Client: The target is citrate lyase acyl carrier protein from an unclassified Desulfovibrio.

Target sequence: MHLSKIGEAGSAERGDILVTVTPAQEAGIQVELTGKPVILKQFGRQIKELIAETAAKSGVQHALISAKDGGALDCTIKARVRAAIQRAV

Starting nanobody: QVQLQESGGGLVAAGGSLRLSCAASGNIENMFSLGWYRQAPGKERELVASITRYGSIDYADSVKGRFTISRDNAKNTVYLAMASLKPEDTAVYYCAALGIRYNPDTDRFRIYDNYWGQGTQVTVSS

Folding the sequences together gives this model.
């Protein structure tokens, strides 16, 4: 899959996540995650890996993904990542 | 390399149940998700169910409510409990693993192609 522009989905509101997908030339997915410090300390790597896997399953291997987590469930995270990727094509 | 060993397939009457198992071994340190795909004759391979090492689950719509995936991280084994089986569930079922590696020097994740088992036949008679 080829990304041609910045795509964005979601919001930073409670229970949501704001996901911004930016094309990158280097291989791999970089994830910049912000949110509540207690949650990031305990679950940050887990959330980053879920974001990266969701992007890869959508056909993306070259991106910067910025995520502002408002406490989203895994299903919301996956849905926002997919939508942001669609908007970045 | 990762090796995947499937078991539990077979012949079962419609409405019946089966439980598939898949044990992962080898270089599994970067293994992120395990799951099941299936391929019926003349069809493309499709996702049935997957589970991450953190318990996040995906199901195909056609199996929701009938199939349950679970994972034993200590044994590196994934299970697929199949209930209310229908003839359209007849397929070769493949265990698959998807790996993820974090490179701290580049702050980037690399996602590798799926590793595949050899497949196990599930046949549901009407």
């Amino acid at each position: 899959m080829h990304l041609s522009k910045i795509g964005e989905a979601g919001s930073a509101e409670r229970g949501d996540i704001l996901v911004t997908v930016t094309p990158a030339q280097e291989a791999g997915i970089q994830v910049e995650l912000t949110g509540k410090p207690v949650i990031l300390k305990q679950f940050g790597r887990q959330i980053k890996e879920l974001i990266a896997e969701t992007a890869a399953k959508s056909g993306v291997q070259h991106a910067l993904i910025s995520a502002k987590d408002g406490g989203a469930l895994d299903c919301t995270i996956k849905a926002r990542v997919r939508a942001a990727i669609q908007r970045a094509v | 390399q990762v090796q995947l060993q499937e078991s539990g397939g077979g012949l079962v009457a419609a409405g019946g149940s089966l439980r598939l198992s898949c044990a992962a071994s080898g270089n599994i340190e970067n293994m992120f998700s395990l799951g099941w795909y299936r391929q019926a004759p003349g069809k493309e391979r499709e996702l049935v169910a997957s589970i991450t090492r953190y318990g996040s689950i995906d199901y195909a719509d056609s199996v929701k409510g009938r199939f349950t995936i679970s994972r034993d991280n200590a044994k590196n084994t994934v299970y697929l409990a199949m209930a209310s089986l229908k003839p359209e569930d007849t397929a070769v079922y493949y265990c698959a693993a998807l790996g993820i590696r974090y490179n701290p020097d580049t702050d980037r994740f690399r996602i590798y192609d799926n590793y595949w088992g050899q497949g196990t036949q599930v046949t549901v008679s009407s």

Consultant: The structures and binding effects are all computed rather than measured, so they may be mistaken.

Client: Numbering each chain sequentially, what is the predicted outcome of mutating the binder's phenylalanine 109 and isoleucine 111 both to leucine?

Consultant: Both sit in CDR3. Phe109 forms a backbone hydrogen bond with target Ile29 and packs against Val31, Arg45, Lys48, Glu49 and Ala52, while Ile111 touches target Ile29, Ala52 and Ala56. Predicted binding falls sharply. No reliable bound arrangement emerges, perhaps because the leucines fit poorly between the target's strand and helix.

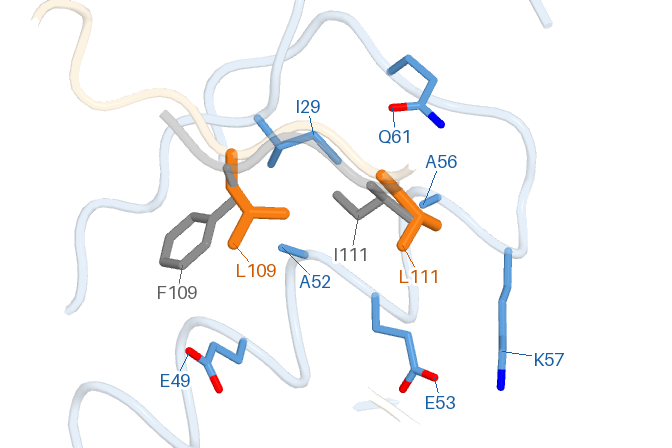
Leucines replacing Phe109 and Ile111, overlaid on the earlier pose near target Ile29 and Ala52, with old side chains gray, new ones orange and target residues blue. Each close-up shows one of several predicted models, with close polar atoms joined by dashes; the discussion ignores those that don't recur across predictions.

Client: Would arginine 108 to tyrosine disrupt binding?

Consultant: This CDR3 arginine lies against target Glu26, Ile29 and Gln30, forming a salt bridge with Glu26. Yes, predicted binding weakens. The mutant's placement is uncertain, but a neutral ring cannot keep that charge pair.

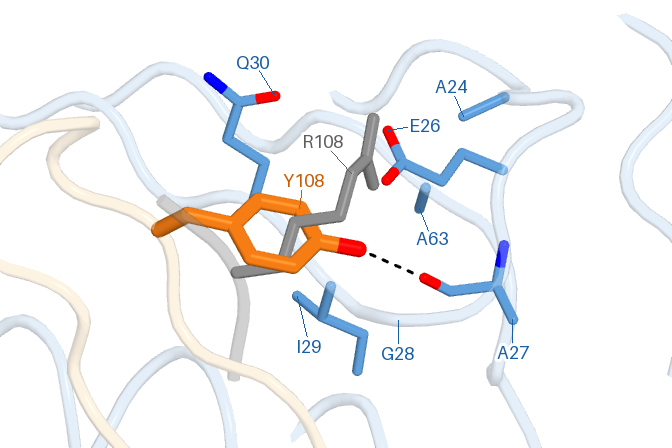
Arginine 108 to tyrosine, near target Glu26, Ile29 and Gln30.

Client: Does aspartate 58 to histidine make a better binder?

Consultant: Asp58, in CDR2, forms a salt bridge with target Lys78. No, the mutant is predicted to be much poorer. It finds no convincing position, probably for want of a negative charge facing that lysine.

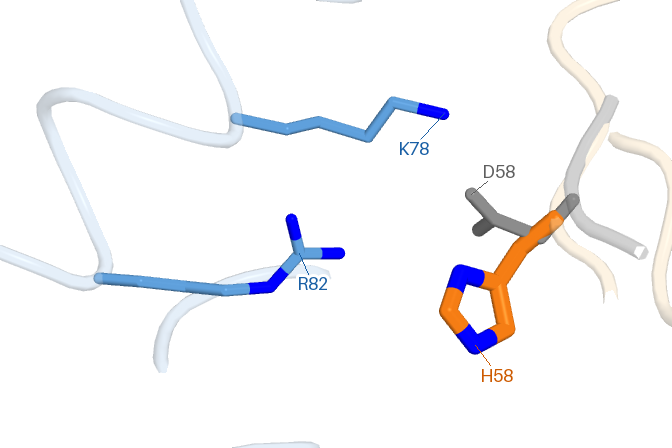
Aspartate 58 to histidine, near target Lys78 and Arg82.

Client: What does arginine 108 to serine do?

Consultant: It removes the side chain that pairs with target Glu26 and lies along Ile29 and Gln30. A large reduction is predicted, with no dependable complex. Serine offers neither charge nor bulk, which may explain why it fares worse than tyrosine.

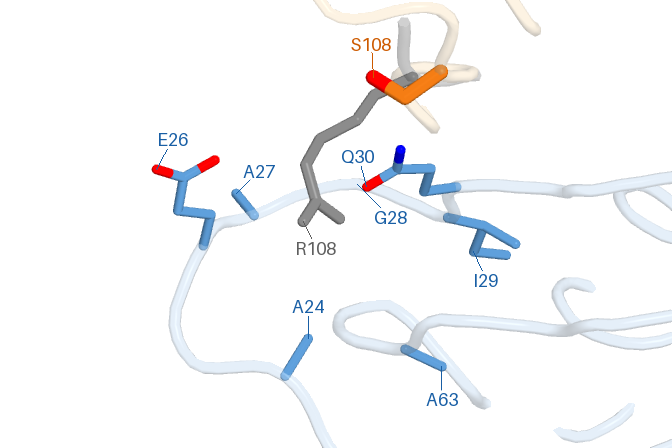
Arginine 108 to serine, near target Glu26, Ile29 and Gln30.

Client: Would aspartate 113 to proline with asparagine 114 to proline harm binding?

Consultant: Neither CDR3 residue touches the target consistently. No, predicted binding improves, and this becomes the working design. The prolines make no lasting contact either, though binder Leu98 gains packing against target Glu53. They may stiffen the loop in a useful shape, but neither can be credited alone.

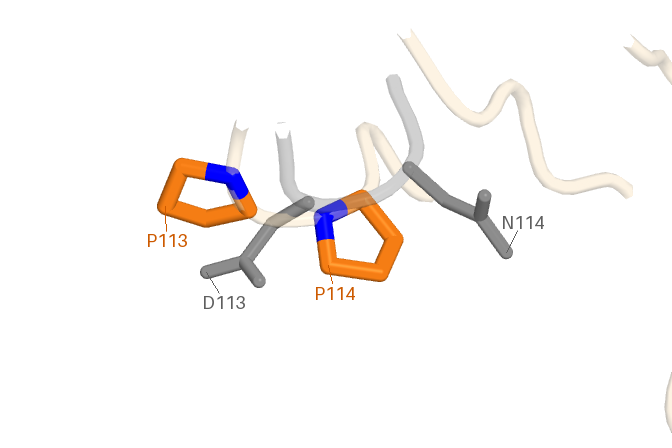
Prolines replacing Asp113 and Asn114, with no target residue close enough to draw.

Client: Is the leucine 98 to arginine mutant better than the working design?

Consultant: Leu98, in CDR3, rests against target Glu53 and Lys57. No, it is expected to bind far more poorly. Its position is unresolved, but a positive charge beside Lys57 is plausibly unwelcome.

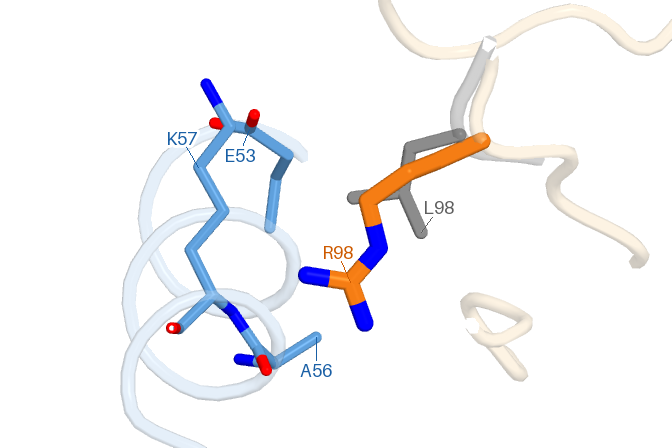
Leucine 98 to arginine, overlaid on the earlier pose near target Glu53, Ala56 and Lys57.

Client: What comes of phenylalanine 32 to isoleucine with tyrosine 54 to arginine?

Consultant: Phe32, in CDR1, touches target Glu49, Leu50 and Glu53. Tyr54, in CDR2, touches target Gln46 and hydrogen-bonds to Glu49. Predicted binding declines. Ile32 keeps only Glu53, while Arg54 bonds to the Gln46 backbone and pairs with target Asp74. Binder Ser33 and Ile57 lose hydrogen bonds to target Glu53 and Lys78, so the losses may outweigh the new salt bridge.

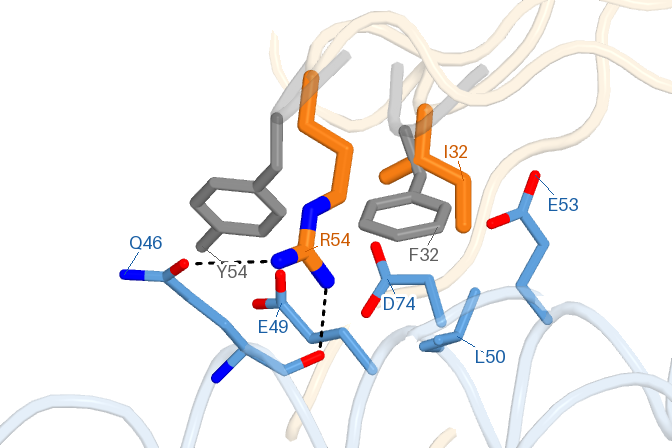
Tyrosine 54 to arginine and phenylalanine 32 to isoleucine, near target Gln46, Glu49, Glu53 and Asp74.

Client: Would arginine 110 to tyrosine disturb binding?

Consultant: Arg110, in CDR3, has no stable target contact. No, modelled binding looks about the same, and the mutation is not kept. The ring reaches target Ala27 and Gly28, but touching this loop apparently adds little.

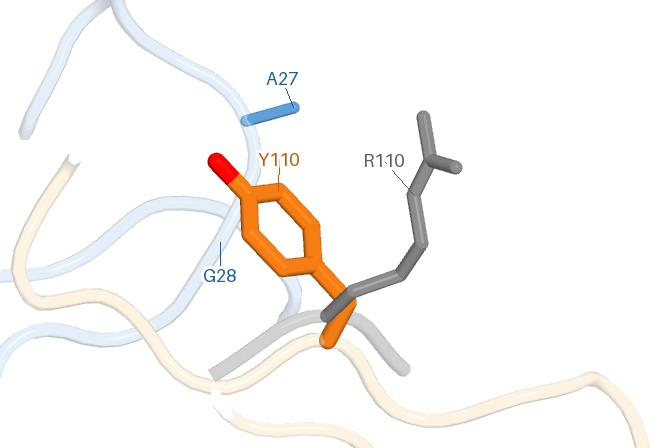
Arginine 110 to tyrosine, near target Ala27 and Gly28.

Client: Does phenylalanine 32 to glutamine with aspartate 58 to glutamate beat the working design?

Consultant: Phe32 covers target Glu49, Leu50 and Glu53, and Asp58 now pairs with target Lys57, Lys78 and Arg82. No, the prediction is poorer. Gln32 touches only Glu53, and Glu58 pairs only with Arg82. The longer acid may fit this basic cluster less well, although either mutation could be responsible.

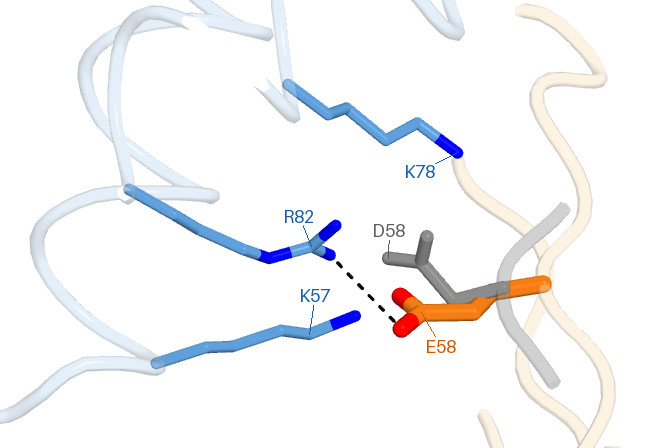
Aspartate 58 to glutamate, near target Lys57, Lys78 and Arg82.

Client: What is the outcome of phenylalanine 109 to leucine alone?

Consultant: Phe109 bonds to the backbone of target Ile29 and nestles among Val31, Lys48, Glu49 and Ala52. Predicted binding drops steeply, leaving no trustworthy placement. Leucine probably cannot fill the space the ring occupies.

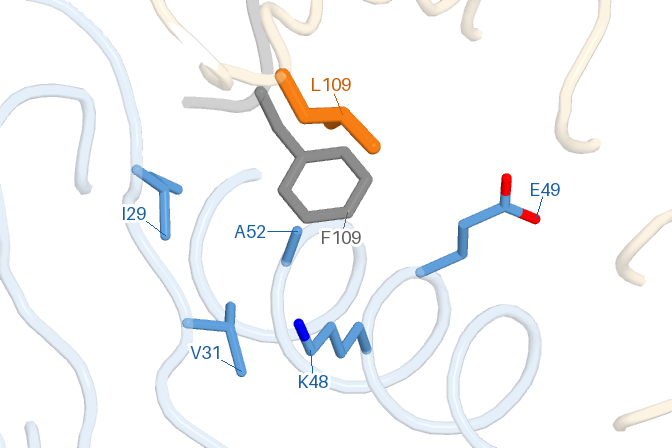
Phenylalanine 109 to leucine, overlaid on the earlier pose near target Val31, Lys48 and Ala52.

Client: Would threonine 52 to asparagine weaken binding?

Consultant: Binder Thr52, in CDR2, only grazes target Leu50 and Glu53. No, it enhances predicted binding and joins the working design. Asn52 packs against Glu53 and hydrogen-bonds to it, suggesting that the amide reaches an acid the shorter threonine cannot.

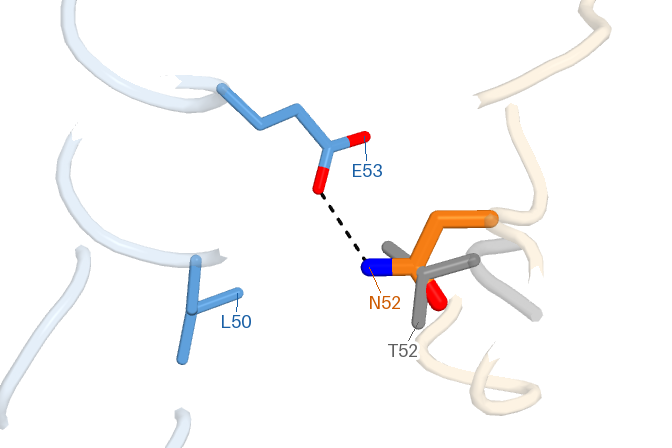
Threonine 52 to asparagine, near target Leu50 and Glu53.

Client: Is a mutant with leucine 98 to arginine and isoleucine 111 to leucine the better binder?

Consultant: Leu98 now touches target Ala56 and Lys57, and Ile111 touches target Ile29 and Ala56. No, it is predicted to be much poorer. The binder shifts: Arg98 hardly reaches Ala56, while Leu111 bonds to the Ile29 backbone and meets target Ala52. Binder serines 33, 50 and 56 lose hydrogen bonds. Arginine is the likelier cause, given its earlier effect alone.

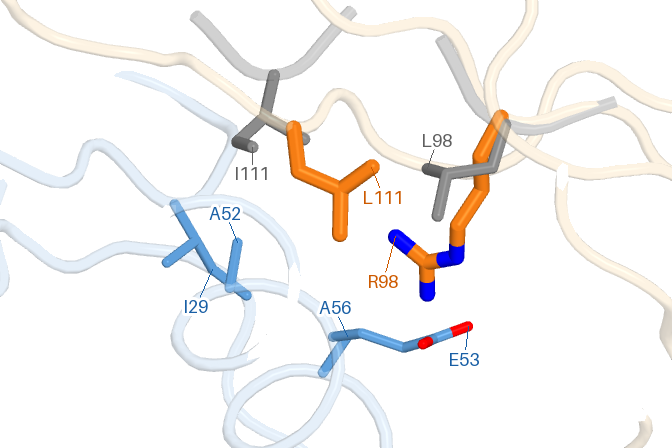
Isoleucine 111 to leucine and leucine 98 to arginine near target Ile29 and Ala56, with the old binder overlaid on the new pose.

Client: What happens with phenylalanine 109 and isoleucine 111 both to leucine in this working design?

Consultant: Phe109 holds the backbone of target Ile29, and together the two residues span Ile29, Val31 and the neighboring helix. A reduction is predicted. The binder slides, so Leu109 bonds to the backbone of Val31 and Leu111 to that of Ile29. This altered pairing seems not to repay the lost ring packing.

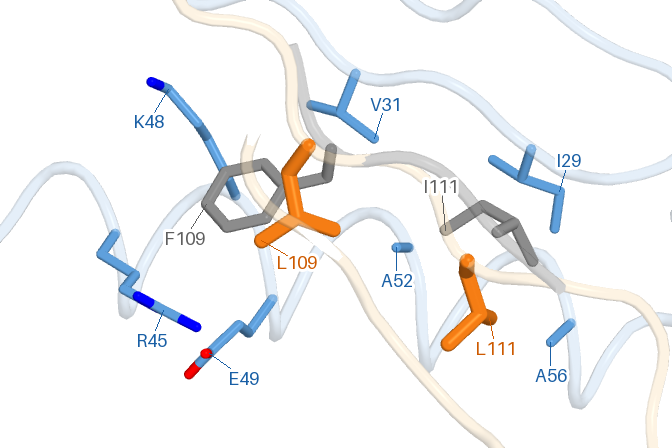
Leucines replacing Phe109 and Ile111 near target Ile29, Val31 and Ala52, with the old binder overlaid on the new pose.

Client: Would phenylalanine 32 to valine disrupt binding?

Consultant: Phe32 currently touches target Glu49 and Glu53. No, predicted binding strengthens, and valine enters the working design. Val32 touches only Glu49. Binder Arg53 gains a salt bridge to Glu49, and binder Thr106 and Asp107 gain backbone hydrogen bonds to target Gln30 and Val31, though some other polar contacts go. The smaller residue may let the loops settle better. Isoleucine and glutamine came with other mutations, so their own effects are unknown.

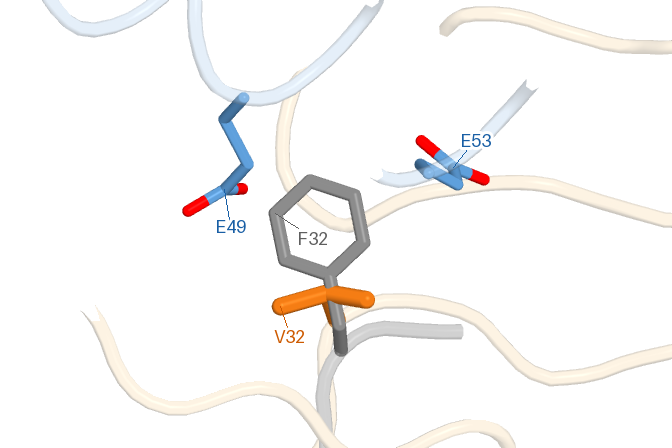
Phenylalanine 32 to valine, near target Glu49 and Glu53.

Client: Does arginine 108 to glutamine improve on that?

Consultant: Arg108 pairs with target Glu26, touches Gly28 and hydrogen-bonds to Gln30. No, weaker binding is expected. Gln108 still touches Gly28 and Gln30 and bonds to the backbone of target Ala27, but lacks the salt bridge. As with tyrosine and serine, the missing charge probably matters.

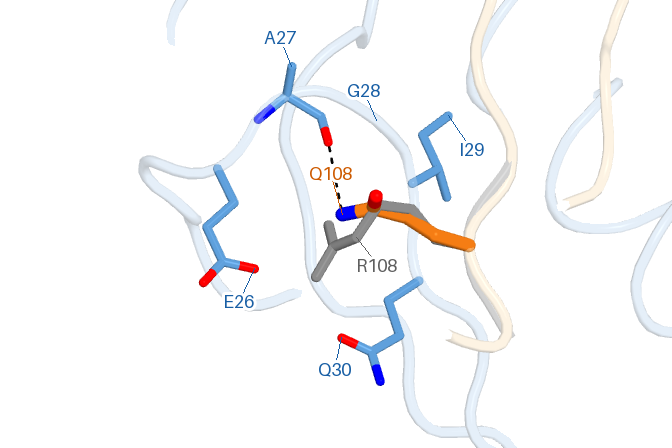
Arginine 108 to glutamine, near target Glu26, Ala27 and Gln30.

Client: With Val32 present, what is the effect of phenylalanine 109 and isoleucine 111 both to leucine?

Consultant: Phe109 still bonds to target Ile29 and contacts Val31, Lys48, Glu49 and Ala52, while Ile111 covers target Ile29 and Ala56. Predicted binding decreases. Leu109 again pairs with the Val31 backbone and Leu111 with Ile29, and binder Thr106 loses its bond to target Gln30. Leu109 packs against only Lys48 and Glu49, suggesting a looser fit.

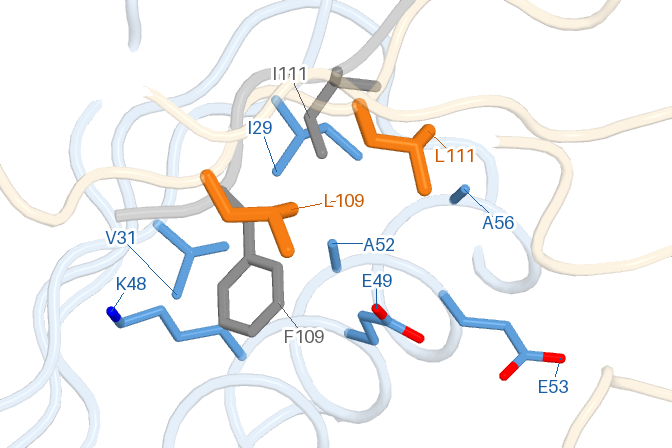
Leucines replacing Phe109 and Ile111 near target Ile29, Val31 and Lys48, with the old binder overlaid on the new pose.

Client: Would phenylalanine 109 to leucine by itself hurt binding here?

Consultant: The ring occupies the same site between target Val31 and the helix. Yes, predicted binding is severely disrupted. Leu109 retains only target Lys48 and Glu49, and backbone bonds to target Ile29, Gln30 and Val31 disappear. In this background, adding Leu111 seems to soften the loss by allowing another backbone pairing.

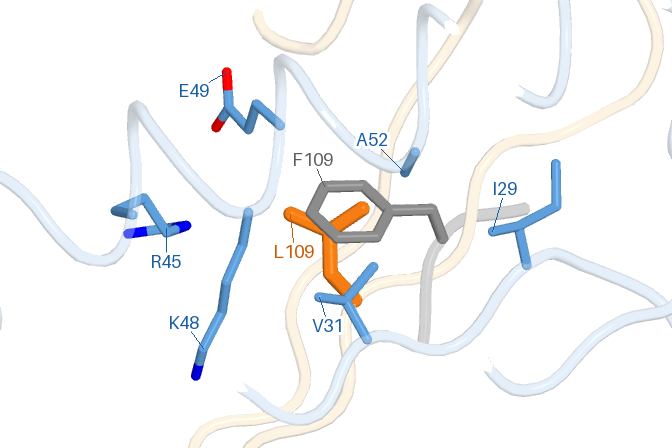
Phenylalanine 109 to leucine, near target Ile29, Val31, Lys48 and Glu49.

Client: Which design comes out best?

Consultant: The one carrying Val32, Asn52, Pro113 and Pro114, with a confidently modelled interface and far better predicted binding than the start.

Its sequence: QVQLQESGGGLVAAGGSLRLSCAASGNIENMVSLGWYRQAPGKERELVASINRYGSIDYADSVKGRFTISRDNAKNTVYLAMASLKPEDTAVYYCAALGIRYNPDTDRFRIYPPYWGQGTQVTVSS

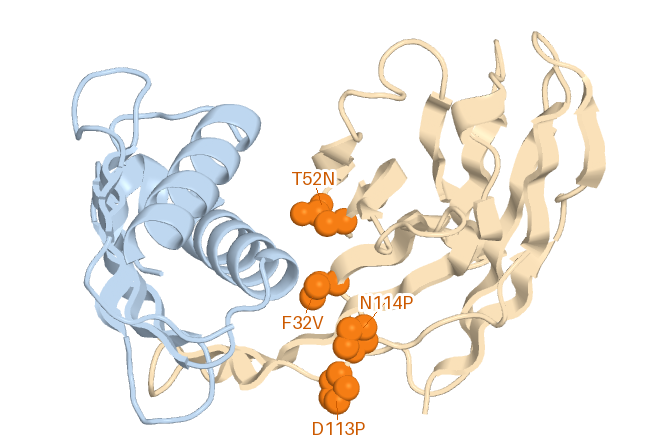
The final complex, with the target pale blue, the binder pale orange and side chains that differ from the start as orange spheres.

Client: What does this target want from a binder?

Consultant: The predictions favor a CDR3 whose backbone pairs with the target strand from Ile29 to Val31. That loop does best with an aromatic Phe109 between strand and helix, a positive Arg108 facing target Glu26, and hydrophobic Leu98 and Ile111 near target Ala56.

In CDR2, they favor a short acid at 58 facing target Lys78 and Arg82, and an amide at 52 reaching target Glu53. Valine at binder position 32 and the proline pair at 113 and 114 also help, probably indirectly.

They argue against leucine at 109, neutral residues at 108, arginine at 98 and histidine at 58, and against gaining a new contact at the expense of established ones.